Researcher: The target is the KfrA N-terminal DNA-binding domain-containing protein from Shewanella: MRPIDHVLAAAKGIALKGQKPNVALIKSRVGANVPMPVIVQGIREFNAMSEEEWRGIEDSQPQAISKDKSAGVSLEALSKQVNAMQEYISQLESRISQLETQANKSE

The starting design is an 80-residue minibinder: SRERRRIRRKVERLRRELREKYEMRVETYEELTEELEEAKKSGDRELIERVKEIISIIEEIQERADRAADRIEELLAEVQ

Predicted structure:
Amino acid sequence: MRPIDHVLAAAKGIALKGQKPNVALIKSRVGANVPMPVIVQGIREFNAMSEEEWRGIEDSQPQAISKDKSAGVSLEALSKQVNAMQEYISQLESRISQLETQANKSE
Amino acid sequence: SRERRRIRRKVERLRRELREKYEMRVETYEELTEELEEAKKSGDRELIERVKEIISIIEEIQERADRAADRIEELLAEVQ
């Protein structure tokens, strides 16, 4: 089962309770094993669905959220995600610089 | 102005990517703060420092994303 499918199922459960899905609620349900970009994308896709569409999301088994899961394991996954975000922001900054140069020369 | 339109489309795509990837919610920061408080309760100094380091990196990423968003808006104004 893809990680984003877990996010969509969690968002359905939150919406059924009358709450709006957000990162904090999704993360509490799916745990640290789902990268933050996947959580954000899943929320975006869920928000784009009509009520009929998201009610049709197949219920998955709740991800086992271990209450005894060590904070170290959760932090390791978050650290990897943060490092990936750090690398990607550097790429975006480079692309911004390139476009700034192109715009200046065009004018 | 075909080149200006081409550049504008590229900048608009970049703005969308930035918003999709780096829209940091207050909820995310609150979650990390809760993890820090849990680590403090455990008394595990190594865990406390790891959580603090992650928070510091996230704050840096957010600052960089905010500055990138400002640069994108300035660039959009230039190519308008």
């Amino acid at each position: 089962m893809r990680p984003i499918d877990h996010v969509l199922a969690a968002a359905k459960g939150i919406a059924l309770k009358g709450q709006k899905p957000n990162v904090a609620l999704i993360k509490s349900r799916v745990g640290a094993n789902v990268p933050m970009p996947v959580i954000v994308q899943g929320i975006r896709e869920f928000n784009a669905m009509s009520e009929e569409e998201w009610r049709g999301i197949e219920d998955s088994q709740p991800q086992a959220i271990s209450k005894d899961k060590s904070a170290g394991v959760s932090l390791e996954a978050l650290s990897k995600q943060v490092n990936a975000m750090q690398e990607y922001i550097s790429q975006l900054e480079s692309r911004i610089s390139q476009l700034e140069t192109q715009a200046n020369k065009s004018e | 102005s075909r080149e200006r339109r081409r550049i504008r489309r590229k900048v608009e795509r970049l703005r969308r990517e930035l918003r999709e990837k780096y829209e940091m919610r207050v909820e995310t920061y609150e979650e990390l703060t809760e993890e820090l408080e849990e680590a403090k309760k455990s008394g595990d100094r190594e865990l406390i420092e790891r959580v603090k380091e992650i928070i510091s990196i996230i704050e840096e990423i957010q600052e960089r994303a905010d500055r990138a968003a400002d640069r994108i808006e300035e660039l959009l104004a230039e190519v308008q």

How does it sit?

Modeller: Its two helices lie along the target's C-terminal helix, covering a hydrophobic stripe from L75 to L99. Beside that stripe, binder E17, R64 and R71 form salt bridges with target R95, E93 and E100. Every structure here is computed, and each verdict on binding comes from a prediction about the interface, not a measurement.

Researcher: What does the first step, Y22F/I61A, do to the binder?

Modeller: Predicted binding is about the same. In helix 1, removing Y22's hydroxyl ends its hydrogen bonds to the target backbone, while in helix 2, A61 gives up packing on target V82 and M85. New contacts elsewhere may compensate. The starting design stays.

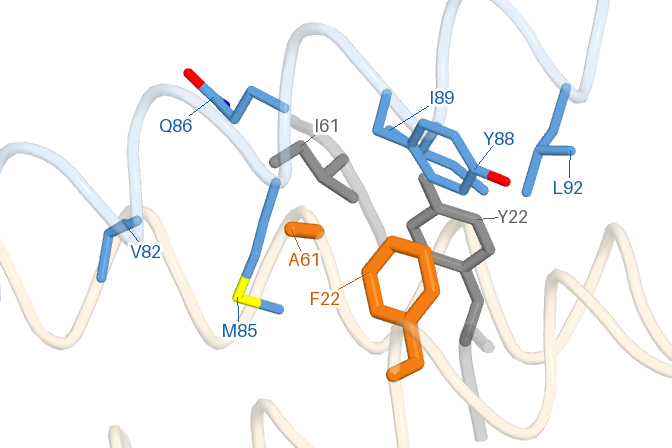
Y22F/I61A near target V82, M85 and I89, with old side chains gray, new ones orange and target residues blue. Each close-up shows one of several predicted models, with close polar atoms joined by dashes; the description keeps to bonds found in a majority of the models.

Researcher: And E3N/E60H?

Modeller: No real change is expected. The glutamates, one in each helix, only graze target S106 and Q86, and their replacements make no lasting contact.

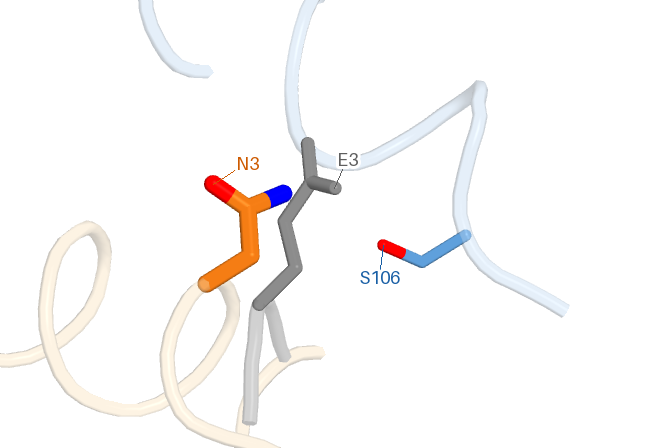
E3N beside target S106.

Researcher: What about R4K/E35H, in helix 1?

Modeller: This is expected to be a stronger binder, and becomes the best design so far. Neither old residue had a steady contact. Now H35 rests against target L75 and K4 brushes the target's tail, although binder Y22 loses contacts. Covering the stripe's end may help, but neither mutation is tested alone.

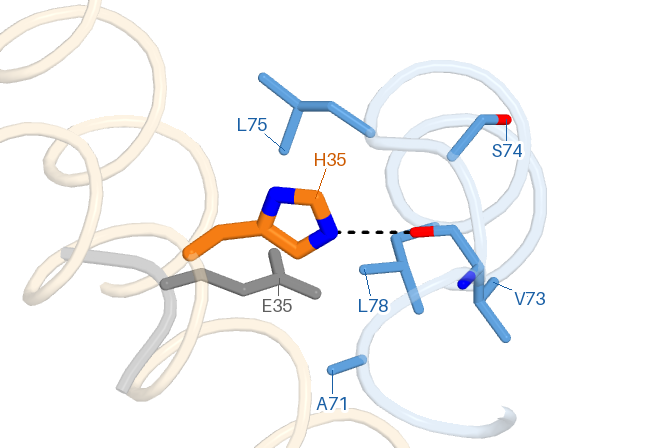
E35H near target V73, S74 and L75.

Researcher: Building on that, I7T/L18F/I58L/R71K?

Modeller: A weaker binder is expected, so it is dropped. T7 and L58 only skim target residues that the isoleucines packed against, while F18 still meets target L92. K71 loses arginine's hydrogen bond to target S97 and salt bridge to E100, perhaps because lysine has less reach.

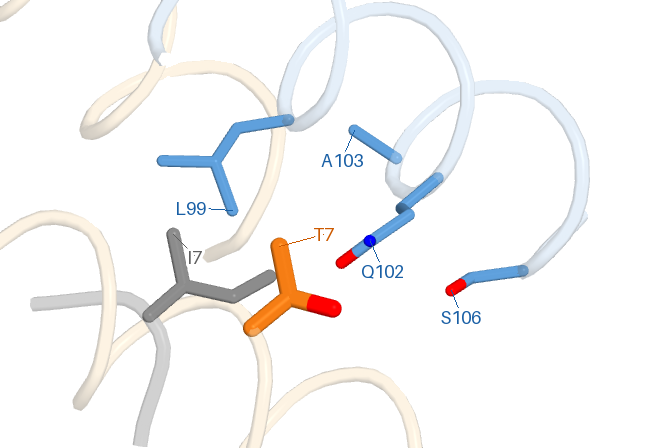
I7T near target L99, Q102 and A103.

Researcher: How does L14Y/I61L fare?

Modeller: It comes out level in the predictions and isn't kept. Y14 trades target I96 for L92, and L61 adds target I89. The stripe stays covered, though binder E17 loses its salt bridge.

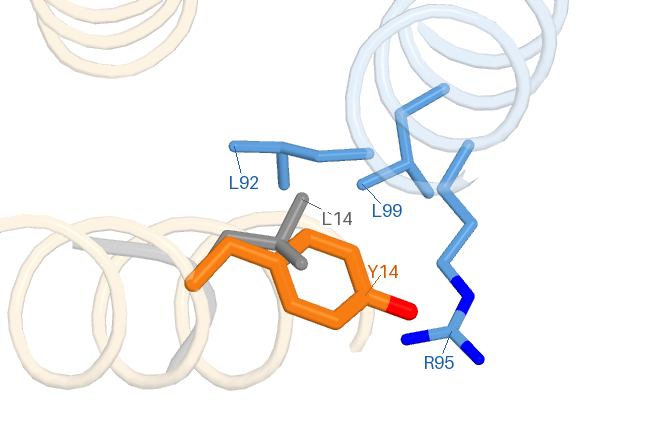
L14Y with target L92, R95 and L99.

Researcher: And T28Q/E31F, in helix 1?

Modeller: We should expect a weaker binder. Q28 loses threonine's packing on target M85, F31 meets the same target V73 and L78 as the glutamate did, and the pose shifts. The longer side chain at 28 or the ring at 31 may fit poorly.

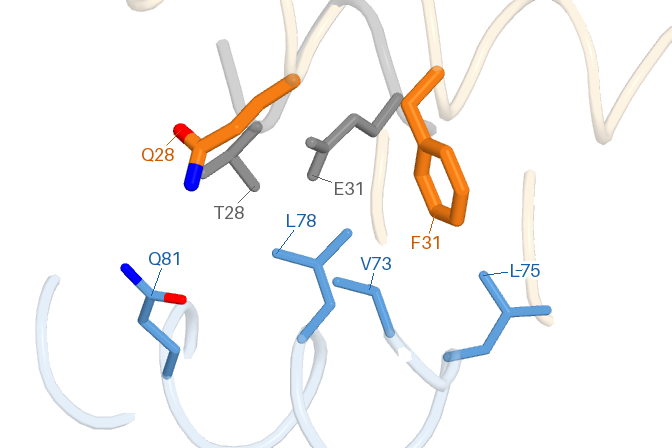
T28Q/E31F near target V73, L78 and Q81.

Researcher: What happens with Y22W/R64A?

Modeller: That too is expected to be a weaker binder. W22 reaches target G31, where tyrosine had no steady contact. But A64 surrenders packing on target I89, a hydrogen bond to S90 and the salt bridge to E93, the likelier cost.

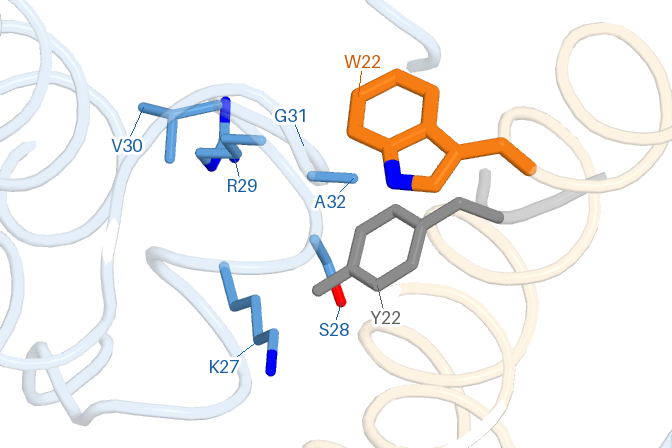
Y22W near target V30, G31 and A32.

Researcher: And I57K/I58L, in helix 2?

Modeller: The prediction is for a stronger binder, making this the best design so far. L58 keeps its hold on target V82, while K57 loosens from it and just brushes N83. The contacts don't explain the gain.

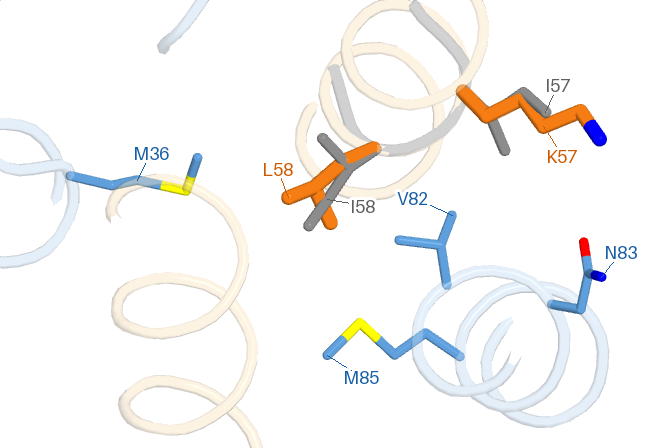
I57K/I58L near target V82, N83 and M85.

Researcher: From there, V11L/E17D in helix 1?

Modeller: Expected binding holds steady, and the pair isn't adopted at this step. L11 sits on target L99 as valine did. The shorter D17 loses the salt bridge to target R95, but keeps the hydrogen bond to Y88 and settles against that residue.

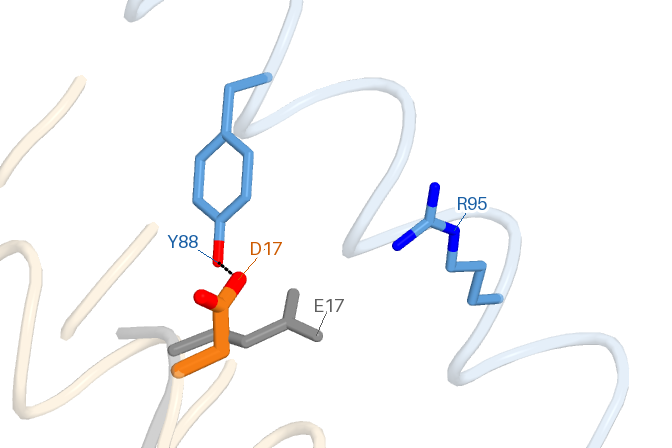
E17D with target Y88 and R95.

Researcher: What about L18Y/Y29D/R50K/L58Y?

Modeller: It is expected to bind more weakly. Y18 and K50 keep their partners, target L92 and L75, and Y58 adds target M85. However, D29 loses tyrosine's hydrogen bond and packing with target K27, outside the main helix, and the pose moves. Any of these mutations could contribute.

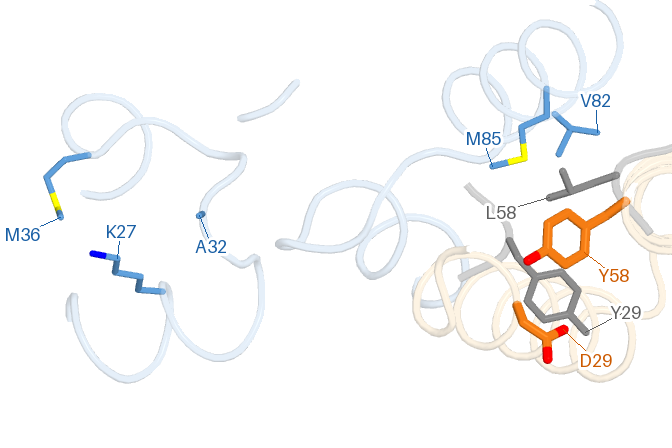
L58Y/Y29D near target K27, V82 and M85.

Researcher: And V26K/Y29K/Q62K/A68I?

Modeller: No stronger or weaker, by prediction. The lysines give up contacts with target P37, K27 and M36. In helix 2, I68 reaches target I89, L92 and E93, where alanine hardly touched the stripe, which may offset those losses.

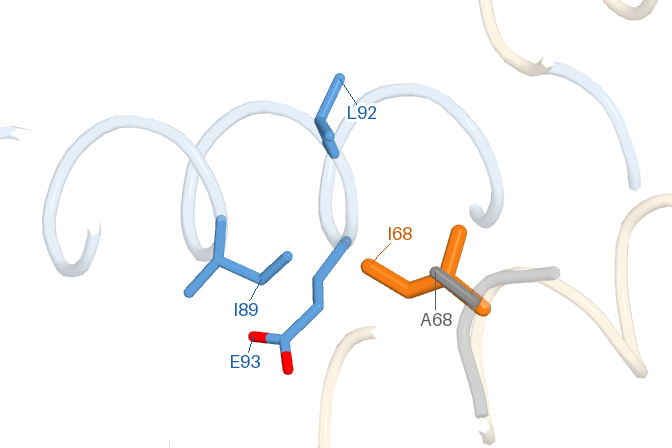
A68I against target I89, L92 and E93.

Researcher: How about Y29H/T33M, in helix 1?

Modeller: Weaker binding is expected. H29 loses target K27, position 33 has no steady partner before or after, and the pose shifts. Since the previous step tolerated losing K27, that loss may not be the whole explanation.

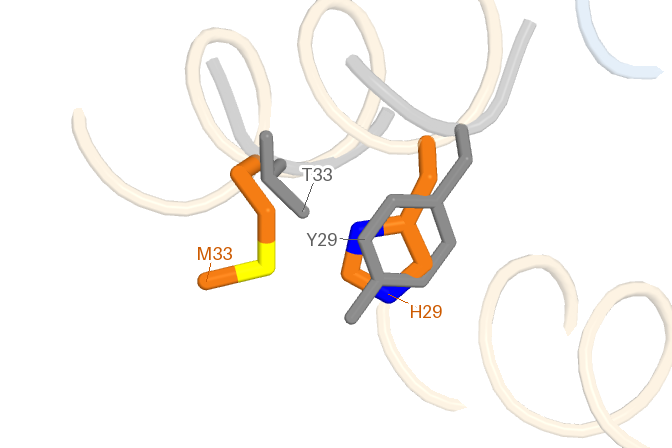
Y29H/T33M, with no target residue near enough to be drawn.

Researcher: And I7A/E31Y/E37R/I61L?

Modeller: This is expected to be a far weaker binder. A7 lets go of target Q102 and A103, L61 loses target V82 and I89, and the pose changes. Y31 keeps the same partners, and R37 finds none. Shrinking I7 and putting a ring at 31 each featured in an earlier setback, so both are suspects.

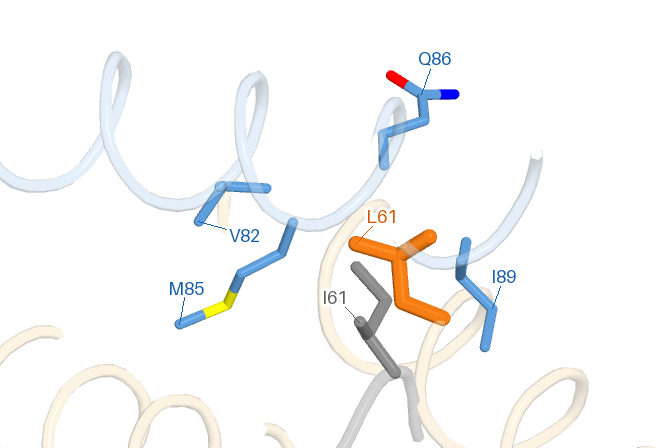
I61L near target V82, M85, Q86 and I89.

Researcher: What does R13L/L14V/V26A/R64K do?

Modeller: Again a weaker binder is expected. L13 removes a positive charge near target R95, which ought to help. But the smaller V14 and A26 lose target L99 and P37, and the pose shifts. K64 still lies on target I89 and E93, without arginine's hydrogen bond or salt bridge.

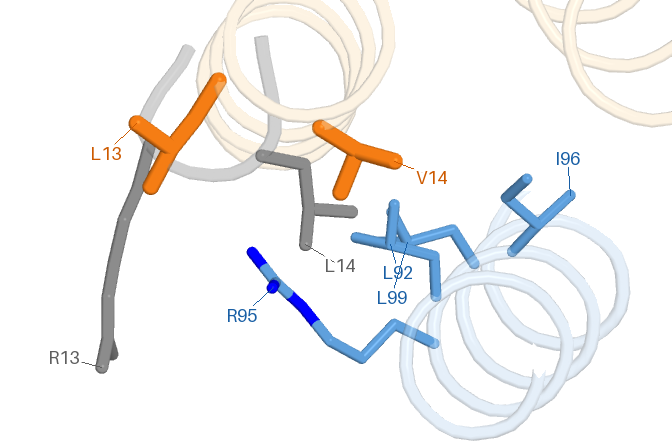
R13L/L14V near target R95, I96 and L99.

Researcher: And V11L/E17D/L75A/E78I?

Modeller: It is expected to be a stronger binder and takes over as the best design so far. L11 and D17 behave as before. At the end of helix 2, A75 releases target L99 and only grazes E100, while I78, replacing a glutamate with no steady contact, joins binder V79 on target A103. Because V11L/E17D alone was neutral, L75A/E78I probably makes the difference, perhaps by extending hydrophobic cover.

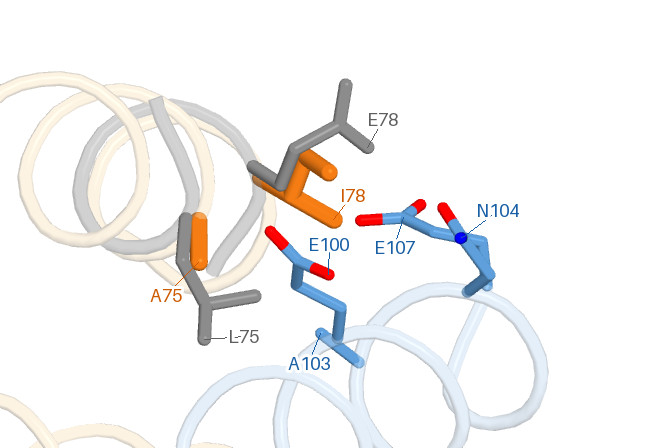
L75A/E78I near target E100, A103 and N104.

Researcher: On that background, T28M/E38D in helix 1?

Modeller: Binding is predicted to stay much the same, so it isn't carried forward. M28 spreads from target M85 onto L78, Q81 and V82, but binder I61 loses target I89. Position 38 remains out of contact.

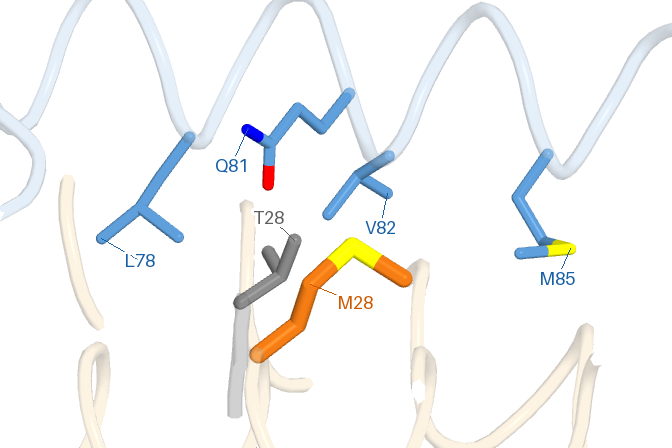
T28M against target L78, Q81, V82 and M85.

Researcher: And E23K/A68L?

Modeller: The expectation is a weaker binder. Position 23 has no steady partner either way. L68 presses on target L92 and I96, which alanine only skimmed, while binder D17 swaps target Y88 for R95 and binder M24 leaves target M85. Leucine may disturb the neighbouring fit, though isoleucine was tolerated in another combination.

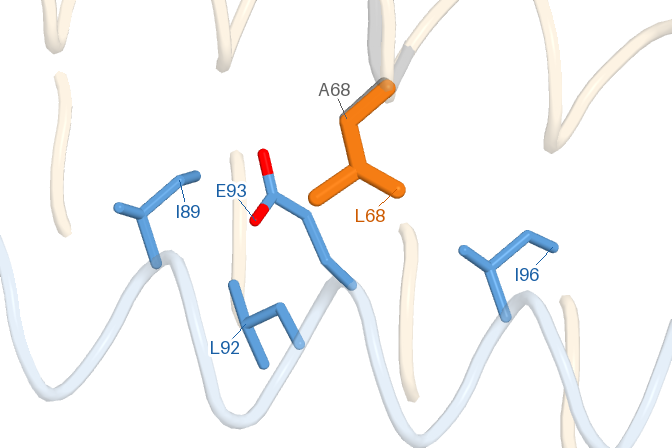
A68L near target I89, L92 and I96.

Researcher: What about E23D/I54V?

Modeller: Little difference is expected, and it isn't kept. D23 also stays clear of the target. In helix 2, the shorter V54 loses target L75 but still covers S79 and V82, apparently enough.

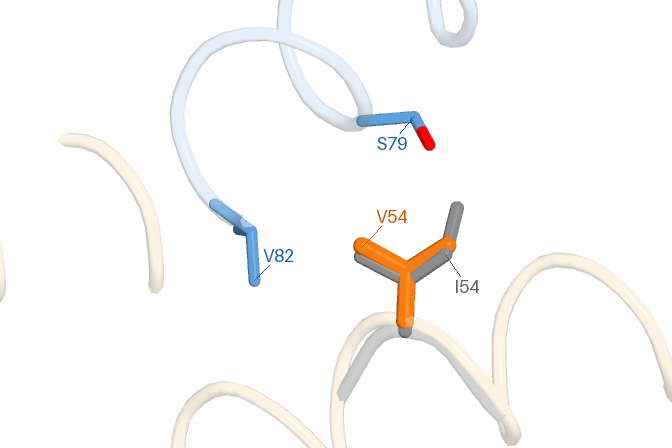
I54V with target S79 and V82.

Researcher: Which design is best overall?

Modeller: The one carrying R4K/V11L/E17D/E35H/I57K/I58L/L75A/E78I. It is expected to be a far stronger binder than the start, and its modelled interface is confident.

Its sequence is: SREKRRIRRKLERLRRDLREKYEMRVETYEELTEHLEEAKKSGDRELIERVKEIISKLEEIQERADRAADRIEEALAIVQ

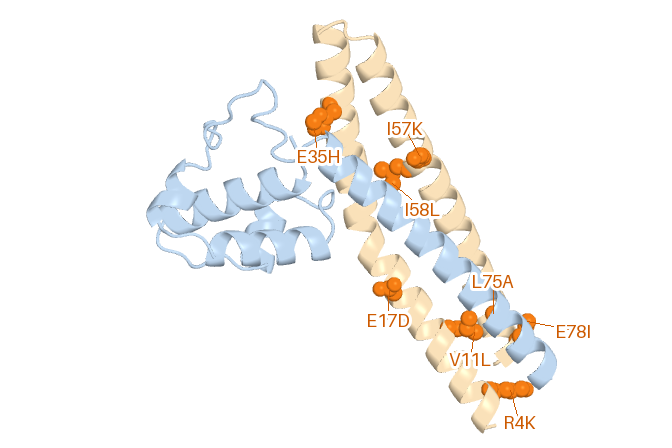
The final complex, with the target pale blue, the binder pale orange and side chains that differ from the start as orange spheres.

Researcher: So what does this target want from a binder?

Modeller: The predictions favor hydrophobic cover along its C-terminal helix. Binder V51, I54, L58 and I61 cover the stretch from target L75 to I89, while L11, L14, L18 and I72 meet target L92, I96 and L99. The ends appear to matter too, with binder H35 by target V73 to L75, and binder I7 and I78 on target A103.

Along the polar edge, they favor arginines at binder 64 and 71, pairing with target E93 and E100, and accept either aspartate or glutamate at 17 beside target Y88.

They argue against shrinking binder I7 or L14, replacing either arginine, or placing an aromatic ring at 31, although each warning comes from combined mutations. Adding bulk to the middle of the interface brings no dependable predicted gain.